Designing a minibinder against a bacterial DNA ligase

The target was a DNA ligase from Pseudomonadota, possibly just one domain of the enzyme that seals breaks in the DNA backbone.

Target sequence: MNDVEFQVGRTGAITPVAKLEPVFVAGVTVSNATLHNGDEIERLNIAIGDTVVIRRAGDVIPQIIGVLHERRPDNAKPIIFPTNCPVCDSQIIRIEGEAVARCTGGLFCAAQRKEALKHFVSRKAMDIDGVGGKLIEQLVDRELIHTPADLFKLDLTTLTRLERMGAKSAENALNSLENAKSTTLARFILL

Starting binder, a 63-residue helical protein: DNKRYEKAKKILQRERSKITKKESKEVAKYIKQMFSDLKKGKLNEKQMRNLNTLLMLVSKALQ

The site was largely helical. It offered hydrophobic side chains, including Phe120, Met126, Pro148, Phe152, Leu185, Phe188, Ile189 and Leu191, alongside polar ones such as Thr147, Asp150, Lys153 and Arg187. The binder met it mainly with its second and third helices.

All structures and binding outcomes here were computed, and none was checked by experiment. Each mutant was compared with its parent, the best design up to that point. Changes always refer to binder residues.

1. Under Leu12Ile, predicted interaction with the target was essentially unaffected. In the first helix, either side chain rested against the target's Phe188, as might be expected of two hydrophobic isomers. Elsewhere, the binder's Ser59 picked up the target's Met126, while its Gln63 let go of His119. The parent stayed.

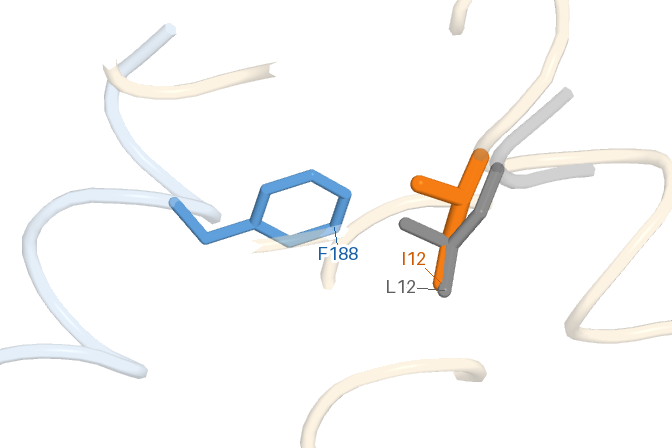
Leu12Ile beside the target's Phe188, with the old side chain in gray, the new one in orange and target residues in blue. These views use one predicted model apiece and draw its polar contacts as dashes; some don't hold up in repeat predictions, and the text doesn't count them.

2. Consider Met48Glu + Ala61Gln, which improved predicted binding. Both changes lay in the third helix. Met48 had only grazed the target, whereas Glu48 formed a salt bridge with its Lys153, despite the nearby negative charge of its Asp150. Gln61 kept the alanine's contact with the target's Phe188. The salt bridge was a plausible source of the gain, but neither change was tested alone. This mutant became the parent.

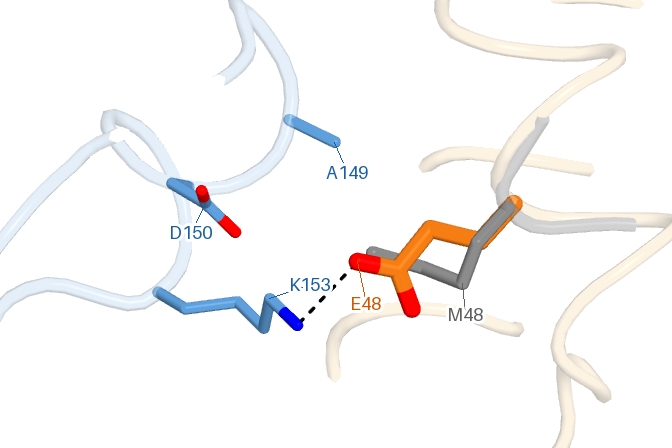
Met48Glu with the target's Ala149, Asp150 and Lys153.

3. On this prediction, Ser24His made binding weaker. The serine, in the second helix, had touched the target's Phe188 and Ile189. Histidine hydrogen-bonded to the Phe188 backbone and reached Leu191, but lost Ile189, as did the binder's Lys21. The new bond apparently did not make up for the lost packing, and the change was dropped.

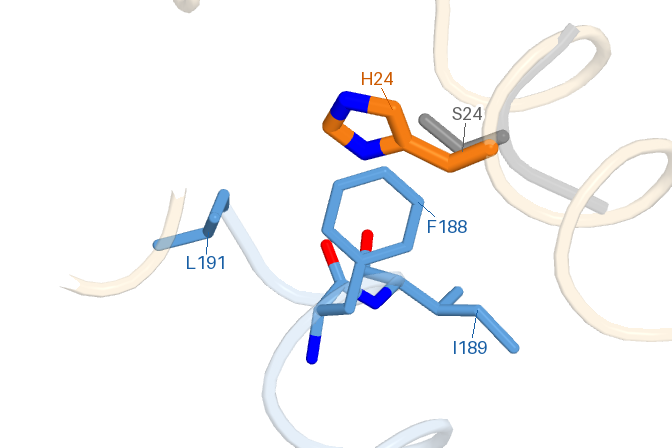
Ser24His with the target's Phe188, Ile189 and Leu191.

4. With Leu62Glu, modelled interaction was strongly disfavoured. Near the end of the third helix, leucine had lain against the target's Ala125, Arg187 and Phe188. Glutamate kept the first two but lost Phe188, and the binder's Lys21 and Ser24 slipped off Ile189. A carboxylate, costly to strip of water, was probably a poor substitute for leucine beside an aromatic ring. The parent was retained.

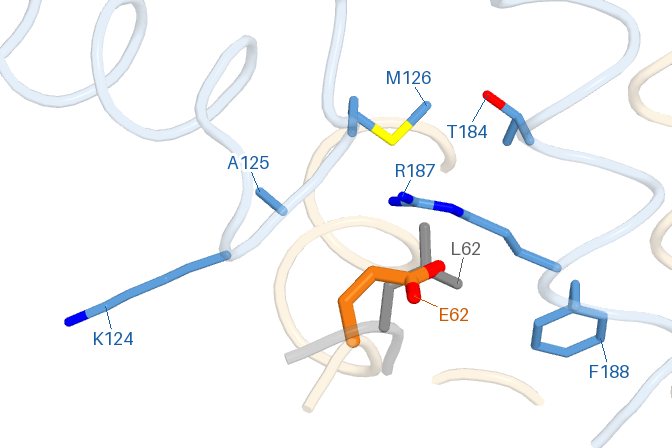
Leu62Glu among target residues including Ala125, Arg187 and Phe188.

5. Next came Phe35Tyr + Leu55Phe, which greatly worsened predicted binding. Tyr35, in the second helix, kept the phenylalanine's contacts with the target's Phe152 and Lys181. Phe55, in the third, added Phe152 to the leucine's partners, Phe120 and Pro148. The binder's Lys39 even gained a salt bridge to the target's Glu178, although its Val27 left Phe188 and its Lys21 left Ile189. Extra bulk may have shifted the helices, but the contacts did not explain so large a loss. Neither change was kept.

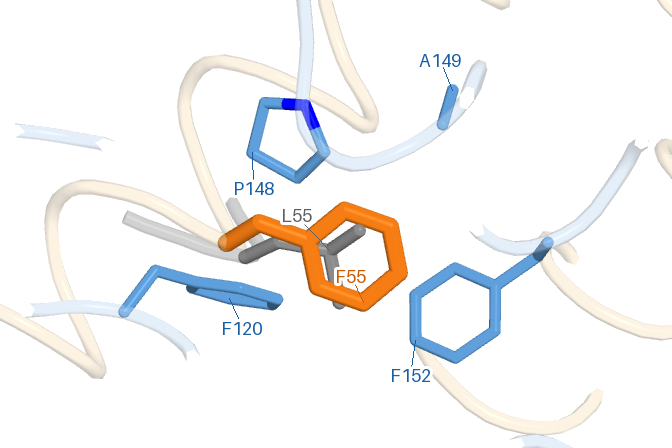
Leu55Phe with the target's Phe120, Pro148, Ala149 and Phe152.

6. By the calculation, Leu62Pro made binding far weaker. The leucine's contacts with the target's Ala125, Arg187 and Phe188 all disappeared, and proline found no lasting partner. Proline is short and lacks the backbone NH that a helix uses for hydrogen bonding, so it may have both vacated the site and disturbed the helix end. It was discarded.

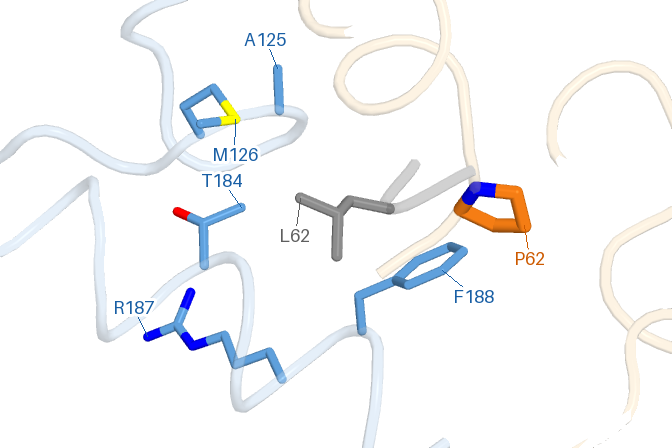
Leu62Pro among target residues including Ala125, Arg187 and Phe188.

7. Under Ser24Arg, predicted interaction was favoured. Arginine preserved the serine's contacts with the target's Phe188 and Ile189, hydrogen-bonded to the backbone of both, and reached Leu191. The binder's Leu62 also gained Leu191. Unlike histidine, this long, flexible side chain seemed able to deliver hydrogen bonds while still lying along Ile189. The mutant became the new parent.

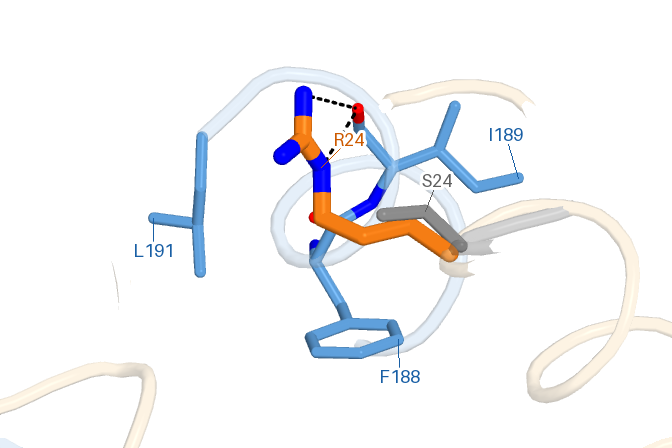
Ser24Arg with the target's Phe188, Ile189 and Leu191.

8. Consider Glu48Ile + Leu62Tyr, which sharply worsened computed binding. Ile48 gave up the salt bridge to the target's Lys153 and merely brushed Ala149. Tyr62 kept all the leucine's partners and added hydrogen bonds to the backbone of the target's Thr184 and Phe188. The missing salt bridge, strain from the larger ring, or both could have been responsible, so a richer set of contacts at one position was no guarantee. The parent stood.

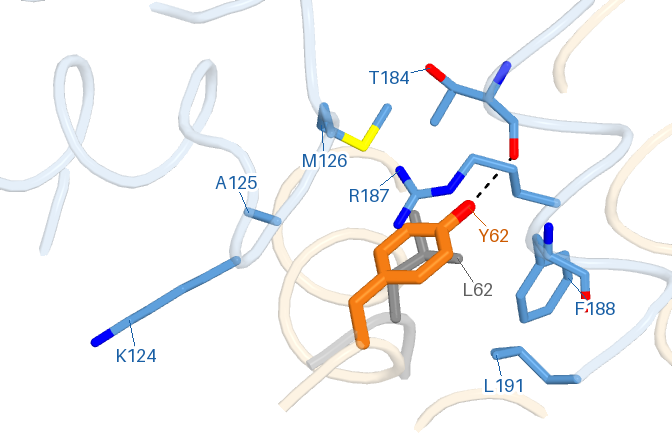
Leu62Tyr among target residues including Thr184, Arg187, Phe188 and Leu191.

9. On this prediction, Val58Leu made binding stronger. In the third helix, valine had touched only the target's Phe188, while leucine reached Met126 as well. The binder's Ser59 also met Met126, and its Leu62 traded Leu191 for Thr184. The extra carbon probably filled spare hydrophobic space, and leucine generally suits a helix better than valine does. This change was carried into the parent.

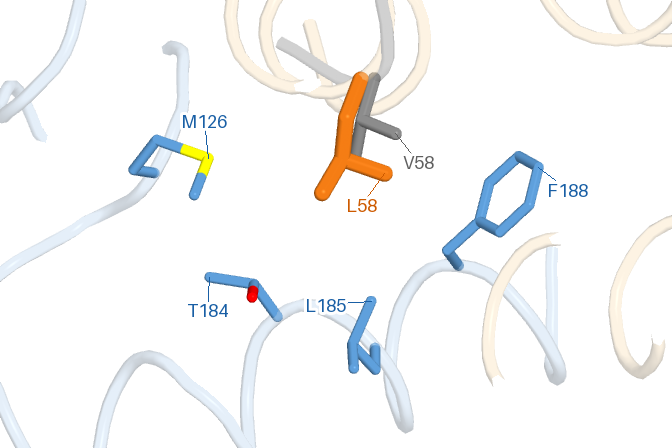
Val58Leu with the target's Met126, Thr184, Leu185 and Phe188.

10. With Ala28Trp + Leu62Asp, modelled interaction was heavily disfavoured. Trp28, in the second helix, touched the same target residues as alanine, Leu185 and Ile189, finding no new partner for its bulk. Asp62 abandoned the target's Thr184, Arg187 and Phe188 and only skimmed Lys124. The binder's Leu55, Met56 and Ser59 each lost contact with part of the site, suggesting a loosened third helix. Both changes were dropped.

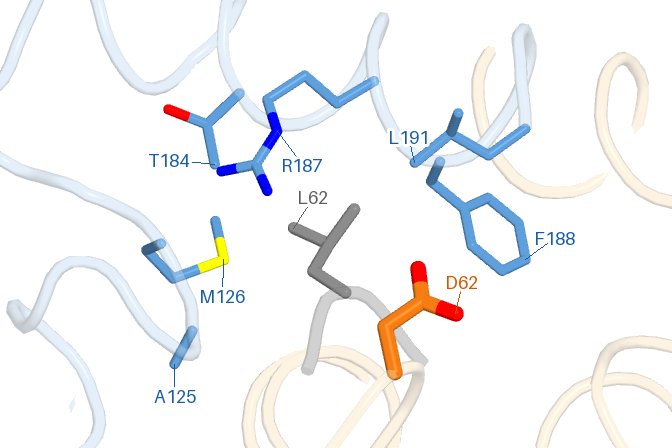
Leu62Asp among target residues including Thr184, Arg187 and Phe188.

11. Then came Arg24Ile + Leu55Tyr, which severely worsened predicted binding. In the parent, Arg24 lay along the target's Phe188, Ile189 and Leu191, now hydrogen-bonding to the Leu191 backbone, and Leu55 sat against Phe120, Pro148 and Phe152. The mutant could not be placed reliably on the target, so its contacts were unknown. Isoleucine's side chain cannot hydrogen-bond, and tyrosine may have crowded the leucine's site. The parent was kept.

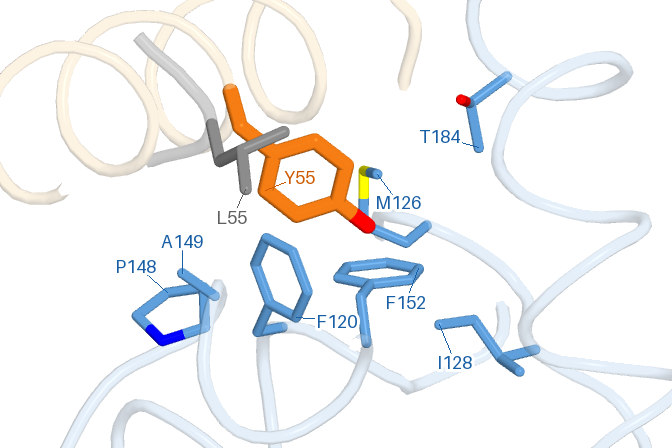
Leu55Tyr laid onto the parent's pose, among target residues including Phe120, Pro148 and Phe152.

12. By the calculation, Leu38Glu + Gln63Val made binding much weaker. Glu38, in the second helix, touched the target's Lys153 as leucine had, but formed no salt bridge. At the binder's C-terminus, valine lost the glutamine's hydrogen bond to the target's His119 and scarcely reached Lys124. An uncompensated charge and a missing bond were both plausible costs, which this mutant could not separate. It was set aside.

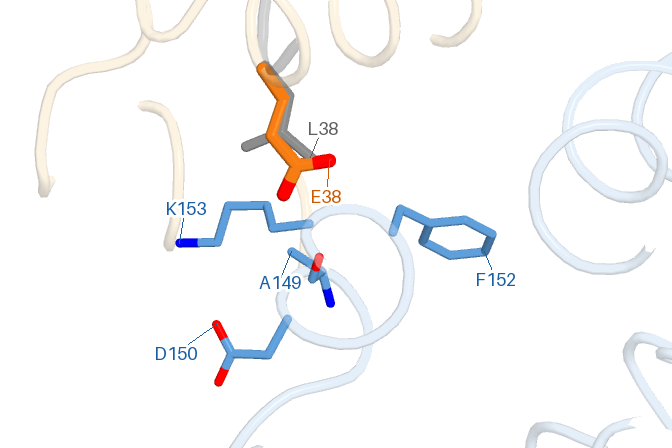
Leu38Glu with the target's Ala149, Asp150, Phe152 and Lys153.

13. Under Asn52Asp + Lys60Glu, predicted interaction was about the same. In the third helix, Asp52 preserved the asparagine's hydrogen bonds to the target's Thr147 and the Ala149 backbone, while its packing shifted from Ala149 to Pro148. Both side chains are similar in size and can accept hydrogen bonds, which may explain the tolerance. Position 60 had no persistent target contact with either charge. The parent stayed.

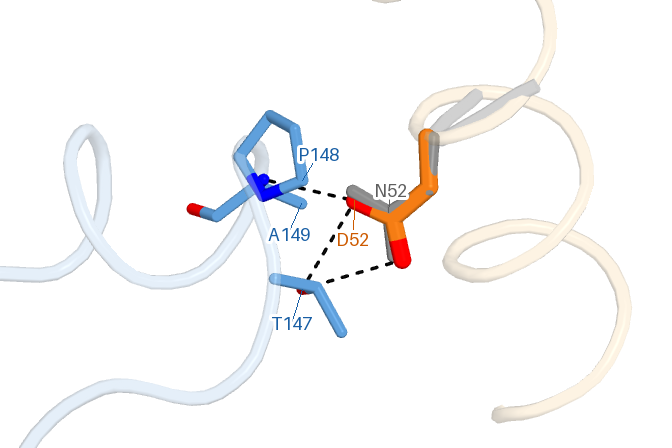
Asn52Asp with the target's Thr147, Pro148 and Ala149.

14. Consider Arg24Tyr, which greatly worsened computed binding. Tyrosine held on to the target's Phe188 but lost Ile189, Leu191 and the backbone hydrogen bond. The binder's Leu55, Met56 and Leu62 also shed contacts. As with histidine, a rigid ring seemed unable to follow the surface that arginine covered. Arginine was retained.

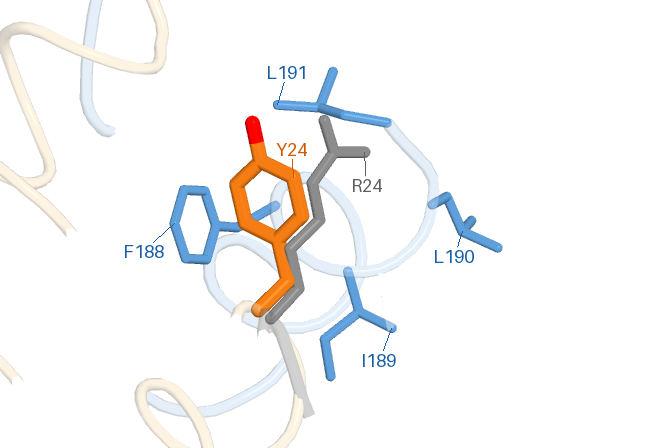
Arg24Tyr with the target's Phe188, Ile189, Leu190 and Leu191.

15. On this prediction, Arg24Ser + Leu55Gln made binding far weaker. No trustworthy arrangement of the complex emerged. Serine had been compatible with a modelled interface in earlier parents, which cast suspicion on placing polar glutamine against the target's Phe120, Pro148 and Phe152. However, the arginine's reach was lost at the same time, so the blame could not be assigned. Neither change was kept.

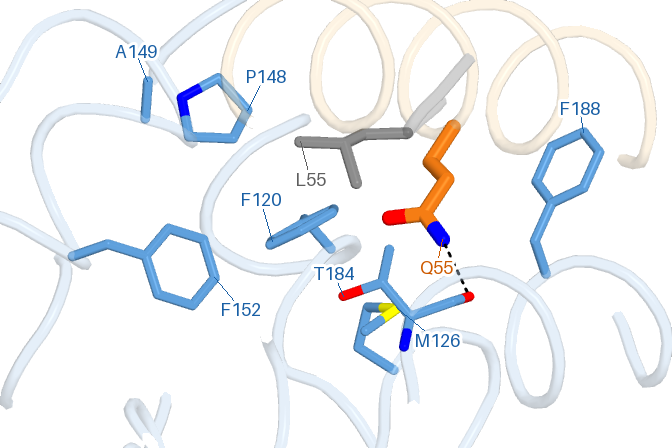
Leu55Gln among target residues including Phe120, Pro148 and Phe152.

16. With Leu62Asp alone, predicted interaction was strongly disfavoured. Aspartate formed a salt bridge with the target's Arg187 but gave up the leucine's packing against Thr184, Arg187 and Phe188. The charge pair apparently could not replace that hydrophobic fit. This change was therefore enough to produce a large loss without the Ala28Trp of mutant 10, and it was discarded.

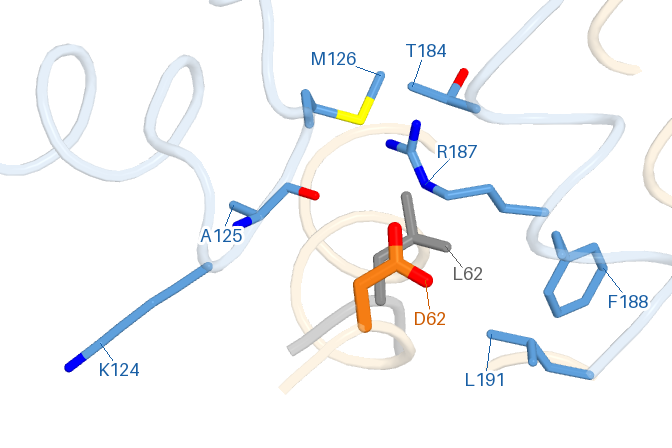
Leu62Asp on its own, among target residues including Thr184, Arg187 and Phe188.

The best design overall was mutant 9, carrying Ser24Arg + Met48Glu + Val58Leu + Ala61Gln. It was predicted to bind far better than the starting design, with a confidently modelled interface.

Final sequence: DNKRYEKAKKILQRERSKITKKERKEVAKYIKQMFSDLKKGKLNEKQERNLNTLLMLLSKQLQ

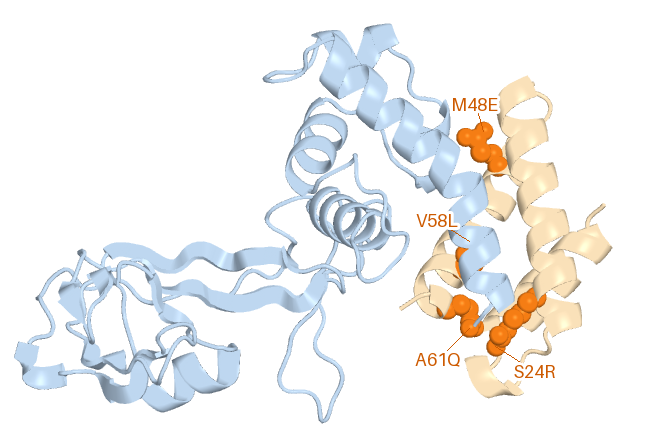
The whole final complex, with the target in pale blue, the binder in pale orange and side chains that differ from the start as orange spheres.

For this target, the predictions favoured a close hydrophobic fit around its Phe188. The clearest evidence came from single changes in the binder: leucine at 62, leucine at 58 to reach the target's Met126, and arginine at 24 to lie along Phe188, Ile189 and Leu191 while hydrogen-bonding to the backbone. They argued against acids or proline at 62 and against histidine or tyrosine at 24.

Paired changes gave less certain support for keeping the binder's Leu55 against the target's Phe120, Pro148 and Phe152, along with its small Ala28, its hydrophobic Phe35 and Leu38, and its Gln61. The favoured polar residues had specific target partners: Glu48 with Lys153, asparagine or aspartate at 52 with Thr147 and the Ala149 backbone, and Gln63 with His119. Position 12 tolerated isoleucine, and position 60 appeared to accept either charge. Above all, the predictions favoured keeping the hydrophobic contacts intact, and avoiding a new hydrogen bond or salt bridge that came at their expense.